The starting design is a nanobody (VHH) modelled against uroporphyrin-III C-methyltransferase, which it meets through its CDR2 and CDR3 loops. All structures here are generated by modelling, and all effects on binding are predicted from them rather than measured.

Target: MSMITIKRVYSDPEDADGFRVLVDRIWPRGMSKENAKLDLWMKDVAPSNELRKWFSHDPDKWDEFKTRYLKELEDKKELITHLKSLEYTNKTLTLIYSARDEKHNNAVVLRELLNKTLGD

Starting design: EVQLVESGGGLVQPGGSLRLSCAASGFTFSDYIMSWVRQAPGKGLEWIGTIYLRGYTYYNPSLKSLVTISRDNSKNTLYLQMNSLRAEDTATYYCAAADLTWLYGKLDLYDYWGQGTTVTVSS

In silico complex, binder last:
Amino acid sequence: MSMITIKRVYSDPEDADGFRVLVDRIWPRGMSKENAKLDLWMKDVAPSNELRKWFSHDPDKWDEFKTRYLKELEDKKELITHLKSLEYTNKTLTLIYSARDEKHNNAVVLRELLNKTLGD
Amino acid sequence: EVQLVESGGGLVQPGGSLRLSCAASGFTFSDYIMSWVRQAPGKGLEWIGTIYLRGYTYYNPSLKSLVTISRDNSKNTLYLQMNSLRAEDTATYYCAAADLTWLYGKLDLYDYWGQGTTVTVSS
Repeated sequence: MSMITIKRVYSDPEDADGFRVLVDRIWPRGMSKENAKLDLWMKDVAPSNELRKWFSHDPDKWDEFKTRYLKELEDKKELITHLKSLEYTNKTLTLIYSARDEKHNNAVVLRELLNKTLGD
Repeated sequence: EVQLVESGGGLVQPGGSLRLSCAASGFTFSDYIMSWVRQAPGKGLEWIGTIYLRGYTYYNPSLKSLVTISRDNSKNTLYLQMNSLRAEDTATYYCAAADLTWLYGKLDLYDYWGQGTTVTVSS
């Protein structure tokens, strides 16, 4: 019934994306607010600057990144609840991210967490 | 100068309906997430709901069946439609604006607030 998807900010926006939320801490390079077609920028749900810089998109660090990011998210329950509510009420929630690696990024971890979280 | 000016308040009988407006100026309205918040006499602020940049809405669960929020970006105006009003809906109603950042129920995150319009529900 409802679903959570992920999509790179540089991919074309589509009506099927539903509610589009940017989950990066840093605004995507070369992207205007007009072209991003975002509904919300939830930068505080993104990995800390320290974790982001340590990870540096290194696939060899992926398992540790997931563990550390999930631990950071334990302190952000209000934001997780907000995202679940947006998914439930809008049918589709699309987590927008800028990383080139589509398999090893913060949106992947966040989607996995949200799929295990009971809805509103 | 940024301004948010609410209007449309007044006296209404129980069971009635009322539509409030919030006229915005001095900023790019279409870039702002907008919310309605109310304060009943002697009570704290209660978030009513939020409308996001492209028109998606989210409401306080206790109020969602009674209210509808909409916006008209061509008129720089935010609306609150209230139906089936009750005495407990007597309050001052405020509109509030936040730029494109996360925002959910956090009243200290709004950049701009209106002065409020008072709704009294009484027979």

Numbering is sequential along each chain, not by an antibody scheme. In CDR2, binder Tyr52 rests on target Phe19, Leu40 and Leu86, binder Arg54 and Tyr56 meet target loop residues Gly18 and Asp39, and binder Tyr58 lies against a target helix at Ser85. In CDR3, binder Leu100 sits among target Trp27, Lys33, Leu38, Leu40 and Trp41. Binder Tyr104 touches target His82, and binder Lys106 forms a salt bridge with target Glu78.

## Round 1: Y52N

Y52N is predicted to be severely damaging. Binder Tyr52 covers the hydrophobic patch of target Phe19, Leu40 and Leu86 and hydrogen-bonds to target His82. Asparagine is probably too short and polar to fill that role, and the variant cannot be placed reliably on the target.

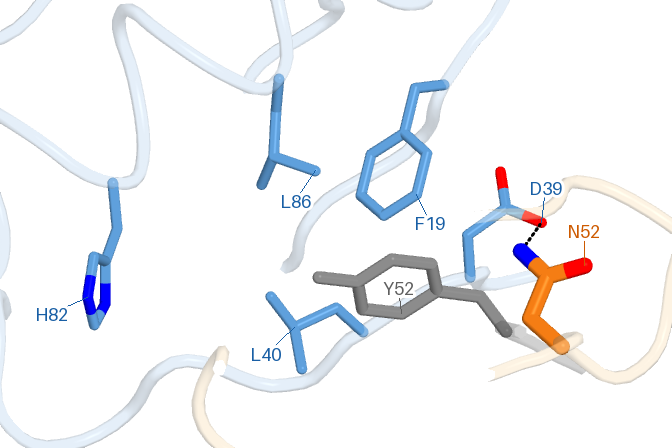
Y52N, with the old side chain in gray, the new one in orange, and target Phe19, Leu40, His82 and Leu86 in blue. Each close-up shows one of several predicted models, with close polar atoms joined by dashes; the text goes by what most predictions agree on, which may be fewer bonds.

## Round 2: Y56M

With Y56M, predicted binding is essentially unchanged, and the starting design stays the running best. Methionine keeps the tyrosine's packing against target Gly18 and Phe19, but gives up the hydrogen bond to the Gly18 backbone and the contacts with target Asp39 and Asn90. Those interactions appear to contribute little.

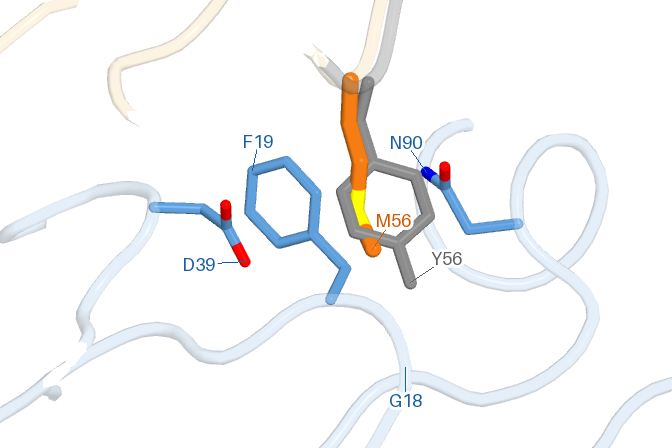
Y56M beside target Gly18, Phe19, Asp39 and Asn90.

## Round 3: R54Q + W102E

R54Q + W102E is predicted to destabilize the complex greatly. Binder Arg54 forms a salt bridge with target Asp39 and a hydrogen bond to the target Gly18 backbone, while binder Trp102 in CDR3 only grazes target Leu40, Trp41 and Lys43. The variant has no dependable bound model, and either replacement could be responsible.

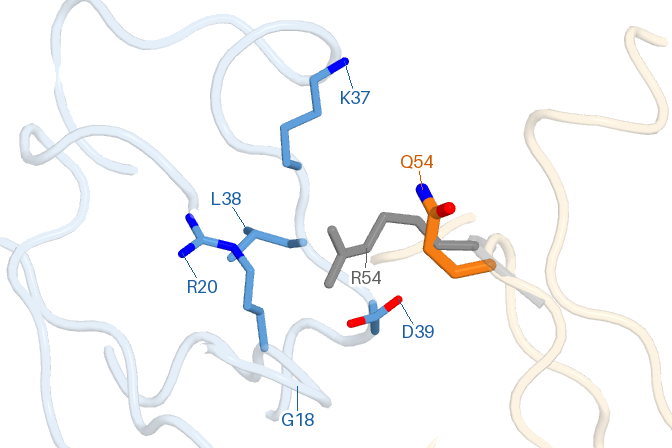
R54Q with target Gly18, Arg20, Lys37 and Asp39.

## Round 4: Y58P

Predicted affinity decreases with Y58P. Binder Tyr58 leans on target Ser85 and hydrogen-bonds to it. Proline removes the ring and hydroxyl and may also distort the CDR2 backbone, though the variant's placement is too uncertain to show this.

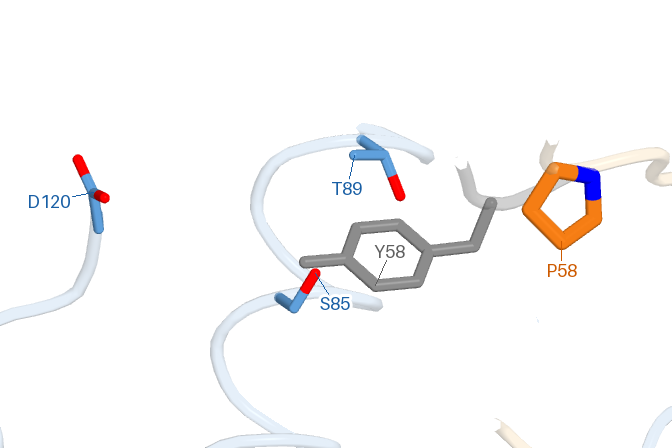
Y58P near target Ser85 and Thr89.

## Round 5: Y56F + Y58L

Y56F + Y58L is predicted to be advantageous and becomes the running best. Binder Phe56 loses the hydrogen bond to target Gly18 but still lies against that residue and target Phe19, Asp39 and Asn90. Binder Leu58 gives up its hydrogen bond to target Ser85, keeps touching it and also reaches target Leu86. Nonpolar packing may suit this surface better than the two hydroxyls do, although this round cannot divide the credit.

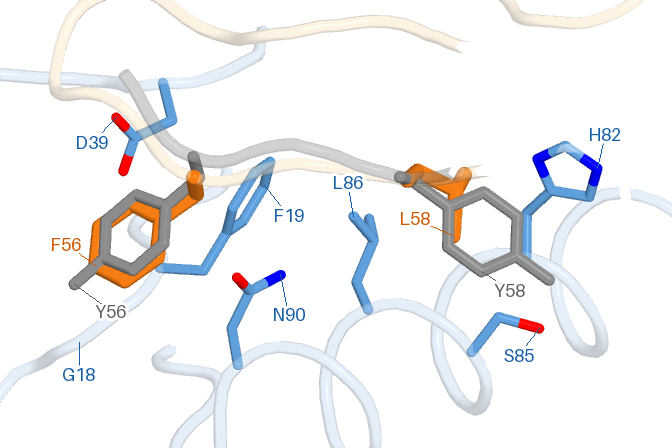
Y56F + Y58L against target Gly18, Phe19, Ser85, Leu86 and Asn90.

## Round 6: R54N

R54N is predicted to be strongly deleterious. Arginine's long side chain reaches target Asp39 and the Gly18 backbone, despite the like charge of target Arg20 nearby. Asparagine can hydrogen-bond but has neither the length nor the charge, and no convincing complex emerges.

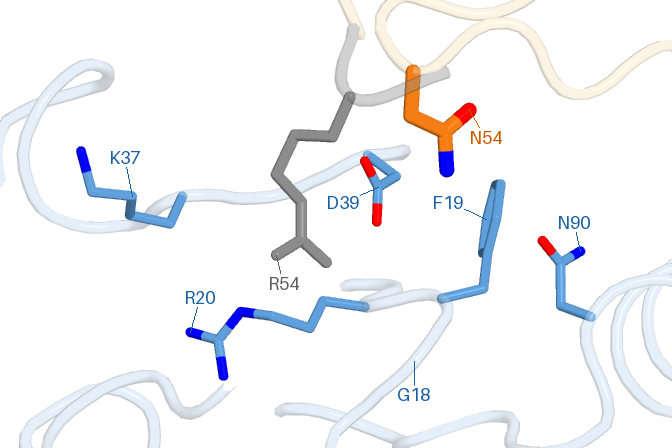
R54N among target Gly18, Arg20, Lys37 and Asp39.

## Round 7: R54S

Predicted binding is sharply reduced by R54S, so binder Arg54 stays. Serine is smaller still and presumably cannot span the gap to target Asp39. With no trustworthy bound arrangement, this result does not separate lost bulk from lost charge.

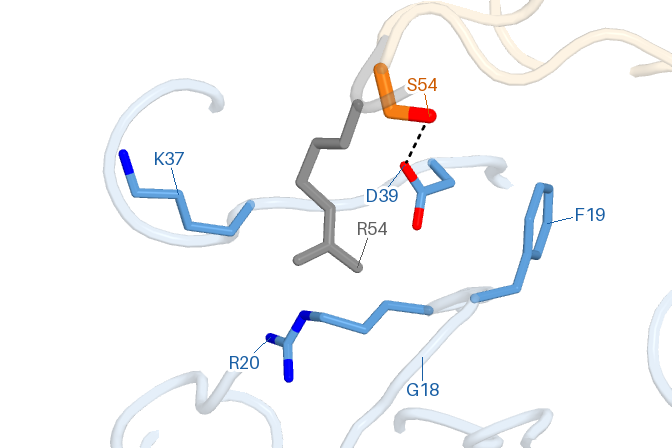
R54S facing target Gly18, Arg20, Lys37 and Asp39.

## Round 8: F56S

F56S is predicted to be neutral and is not carried forward. Serine keeps only target Phe19 from the ring's packing partners, but hydrogen-bonds to target Asn90. Elsewhere, binder Leu53 gains a backbone hydrogen bond with target Asp39, while CDR3 loses contact with target Trp27 and Lys43. These shifts may offset one another, and binder position 56 does not seem to need a ring.

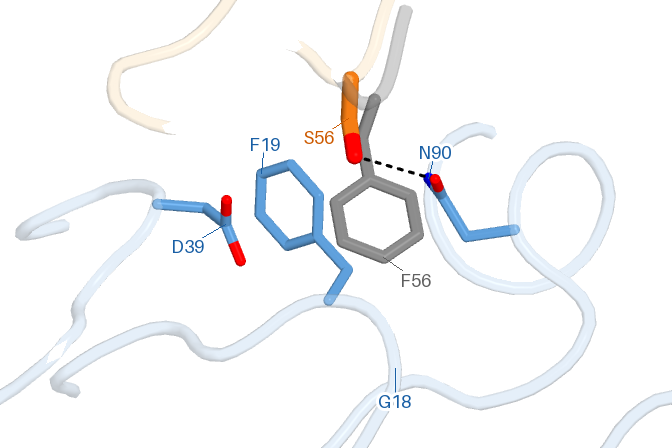
F56S with target Gly18, Phe19, Asp39 and Asn90.

## Round 9: L100I + L109N

Predicted affinity increases greatly with L100I + L109N, and both CDR3 replacements enter the running best. In the preceding design, binder Leu100 touches target Trp27 and shares a backbone hydrogen bond with target Trp41. Ile100 keeps that bond and instead settles along target Leu38, Asp39, Leu40 and Trp41, while binder Thr101 loses contact with target Lys43.

Isoleucine branches close to the backbone and favors extended conformations, which may help it lie along this largely hydrophobic loop. Binder position 109 makes no lasting target contact before or after, but an indirect contribution cannot be excluded.

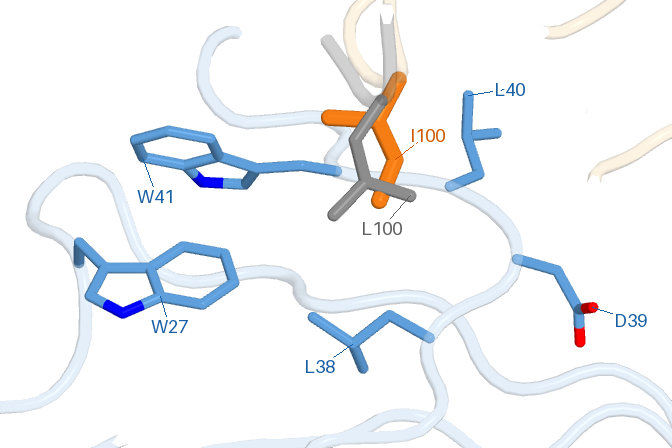
L100I beside target Trp27 and the stretch from Leu38 to Trp41.

## Round 10: I33F + R54P

I33F + R54P is predicted to be highly damaging. Binder Ile33 in CDR1 only brushes target Asp39 and Leu40, and a phenyl ring could crowd that space. Proline cannot reproduce binder Arg54's salt bridge with target Asp39 and is unlikely to reach target Lys37 as arginine does. The variant docks too uncertainly to tell which matters more.

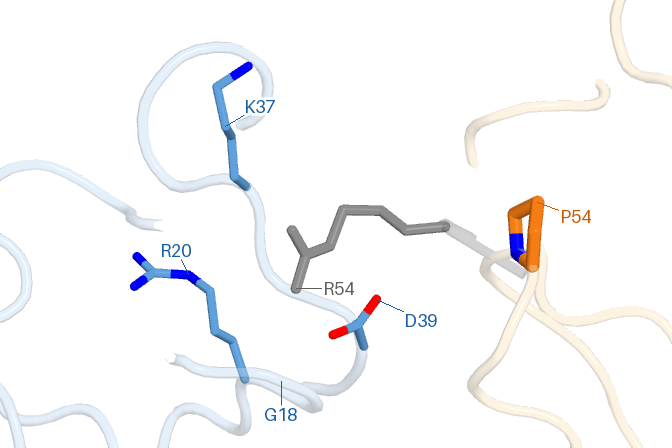
R54P, with the variant laid onto the earlier design's pose, near target Gly18, Arg20, Lys37 and Asp39.

## Round 11: L58T

L58T reduces predicted binding by a wide margin. Binder Leu58 rests on target Ser85, whereas threonine touches target Leu86. In CDR3, Trp102 loses target His82 and Thr101 regains target Lys43. A shorter, more polar side chain may cover the helix less well, though the contacts only partly explain so large a loss.

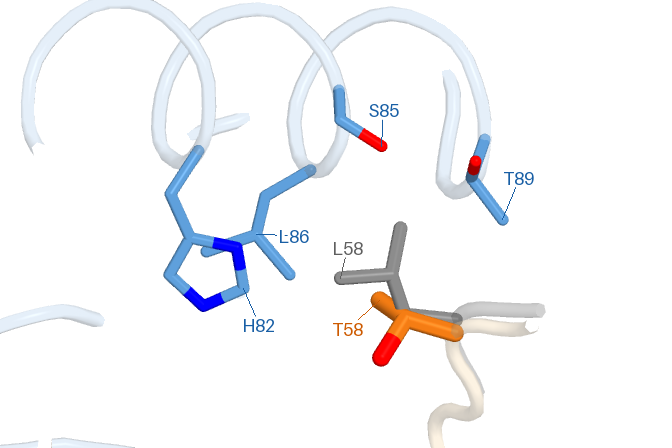
L58T along target His82, Ser85, Leu86 and Thr89.

## Round 12: L58I + L103D

Together, L58I + L103D are predicted to destabilize the complex severely. Binder Ile58 still meets target Ser85 and adds Leu86. In CDR3, Leu103 lightly touches target Asp44 and Leu79, and aspartate there puts a negative charge beside Asp44. Binder Tyr52 and Arg54 also lose packing against target Asp39, as does binder Ile100 against target Leu38. Charge repulsion is a plausible cause, but the isoleucine may share the blame.

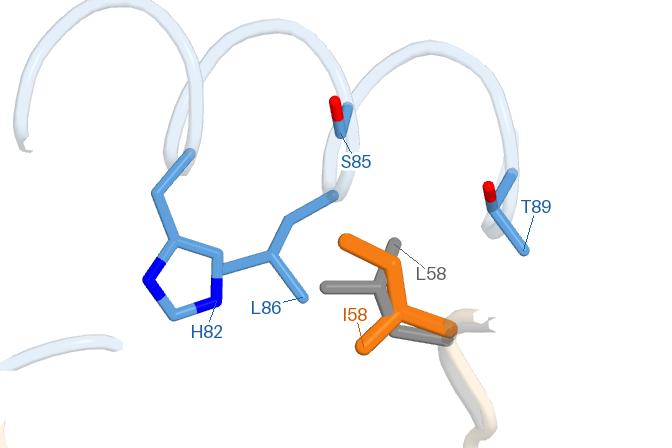
L58I next to target His82, Ser85, Leu86 and Thr89.

## Round 13: I100M + W102L

I100M + W102L is predicted to be tolerated, without displacing the running best. Binder Met100 retains the backbone hydrogen bond with target Trp41 and trades target Asp39 and Leu40 for Trp27 and Lys33. Binder Leu102 only skims target His82, where tryptophan makes steady contact. This region seems to accept several hydrophobic shapes, unless one replacement is compensating for the other.

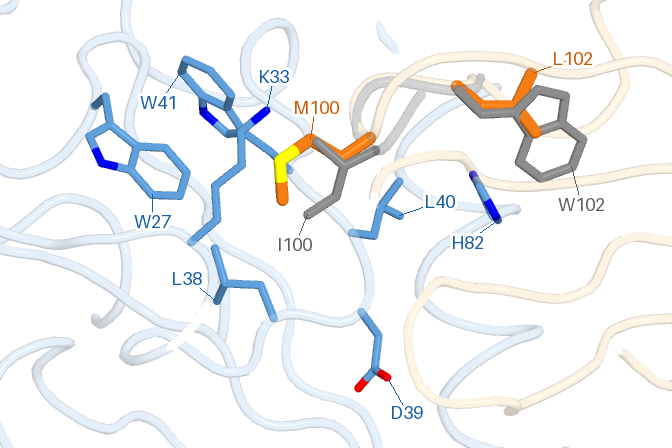
I100M + W102L with target Trp27, Lys33, Leu38, Trp41 and His82.

## Round 14: Y52F + Y104F

Y52F + Y104F, which removes two hydroxyls, is predicted to be deleterious. Binder Phe104 touches target His82 just as tyrosine does. Binder Phe52, however, loses the hydrogen bond to His82 and the contact with target Leu40, and binder Ile100 exchanges target Leu38, Asp39 and Leu40 for Trp27. The Tyr52 hydroxyl looks like the more important loss, although it is not tested alone.

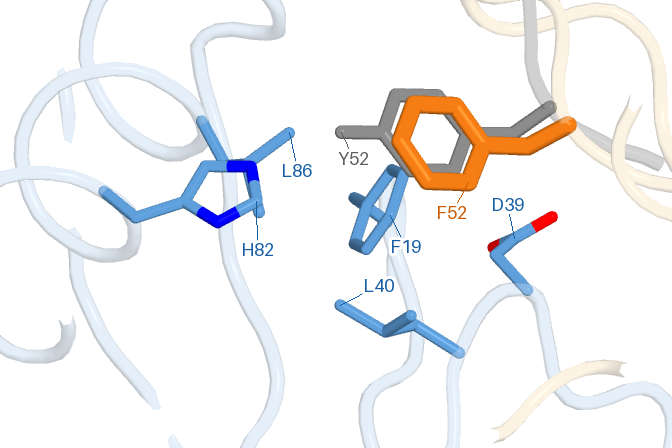
Y52F among target Phe19, Asp39, Leu40, His82 and Leu86.

## Round 15: Y52W + F56M

Predicted affinity decreases steeply with Y52W + F56M, and no reliable complex is obtained. Methionine at binder position 56 is tolerated in round 2, so suspicion falls on Trp52, albeit in a different background. Its larger ring may not fit among target Phe19, Leu40 and Leu86 while also hydrogen-bonding to target His82.

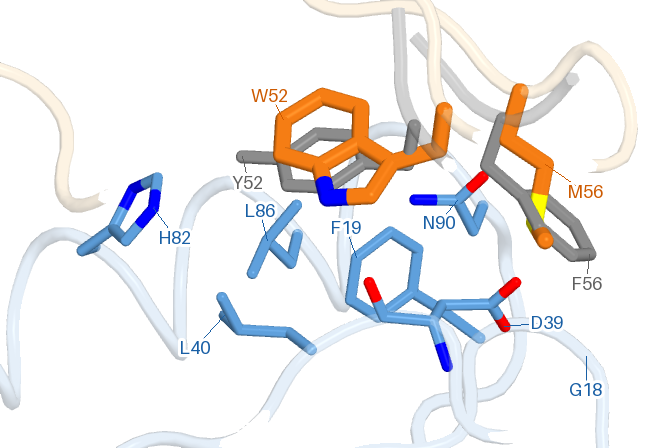
Y52W + F56M near target Gly18, Phe19, Leu40, His82 and Leu86.

## Round 16: L58Y

L58Y, a return to the starting residue, is predicted to be very damaging. Yet tyrosine restores the hydrogen bond to target Ser85 and adds packing against target His82 and Leu86, and binder Leu103 gains contact with target Asp44. The contacts do not explain the result. It does show that leucine is preferred in this background, and that a busier interface need not be a better one.

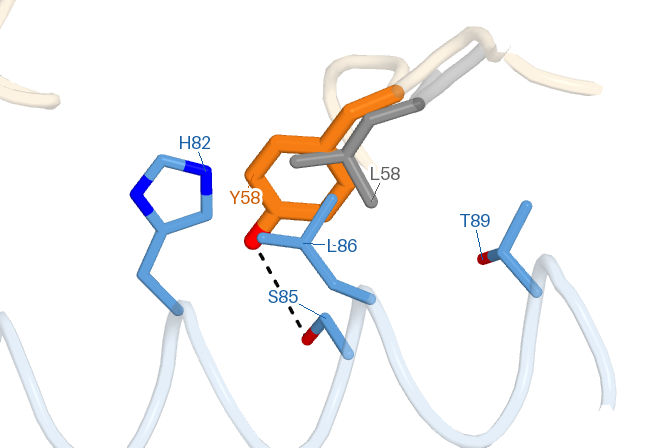
L58Y against target His82, Ser85, Leu86 and Thr89.

## Round 17: L103R

L103R is predicted to be beneficial and joins the running best. Where leucine makes only glancing contact, binder Arg103 forms a salt bridge with target Asp44 and lies against target Leu79, although binder Ile100 loses target Asp39. Arginine plausibly suits this mixed site by offering a charged tip on a long, partly nonpolar stem. That reading agrees with the suspected repulsion in round 12.

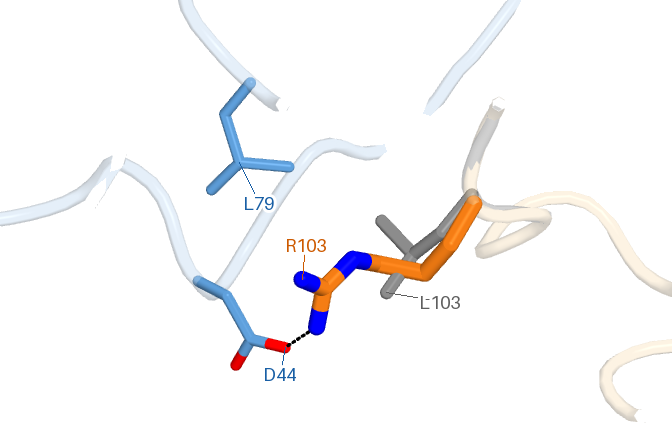
L103R with target Asp44 and Leu79.

## Round 18: R54Y

R54Y leaves predicted binding about unchanged, and the running best keeps arginine. Tyrosine retains packing against target Lys37 but loses the salt bridge with target Asp39 and the hydrogen bonds to the target backbone at Gly18 and Lys37. Binder Ile100 also loses target Leu40. The salt bridge therefore appears dispensable. Set beside asparagine and serine, tyrosine suggests that size and reach matter more, perhaps helped by relief of the repulsion from target Arg20.

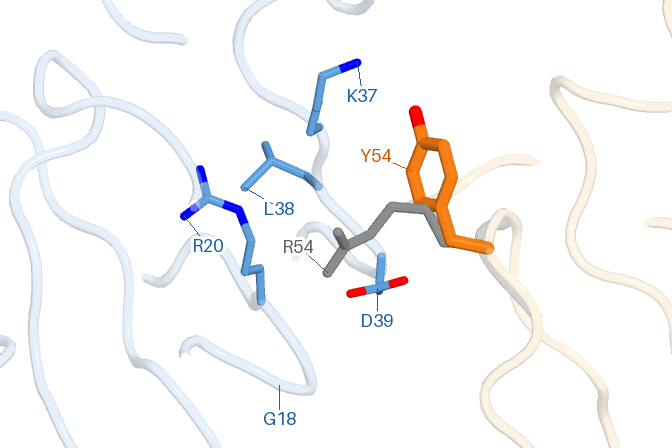
R54Y beside target Gly18, Arg20, Lys37 and Asp39.

## The resulting design

The overall best design carries Y56F + Y58L + L100I + L103R + L109N. Its predicted binding is greatly improved over the start, and its interface is modelled with confidence.

Final design: EVQLVESGGGLVQPGGSLRLSCAASGFTFSDYIMSWVRQAPGKGLEWIGTIYLRGFTLYNPSLKSLVTISRDNSKNTLYLQMNSLRAEDTATYYCAAADITWRYGKLDNYDYWGQGTTVTVSS

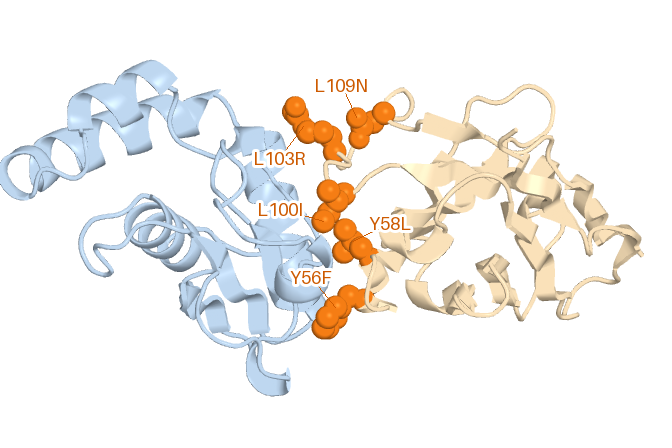
The whole final complex, with the target in pale blue, the binder in pale orange and the side chains that differ from the start as orange spheres.

In the binder's CDR2, the predictions favor tyrosine at position 52, with its ring on target Phe19, Leu40 and Leu86 and its hydroxyl at target His82. They favor a large side chain at 54, arginine or tyrosine, reaching target Lys37, and leucine at 58 against target Ser85. Binder position 56 is permissive, accepting aromatic residues, methionine or serine.

In CDR3, they favor a hydrophobic residue such as isoleucine at 100, with its backbone hydrogen-bonded to target Trp41, and arginine at 103 to meet target Asp44 and Leu79. Binder Thr101 adds contact with target Trp41, and binder Trp102 and Tyr104 lie against target His82, though none of the three is varied alone.

The binder replacements that the predictions argue against most directly are asparagine at 52, short polar residues at 54, and proline, threonine or tyrosine at 58. On the weaker evidence of paired replacements, they also favor avoiding phenylalanine or tryptophan at 52, proline at 54 and a negative charge at 102 or 103.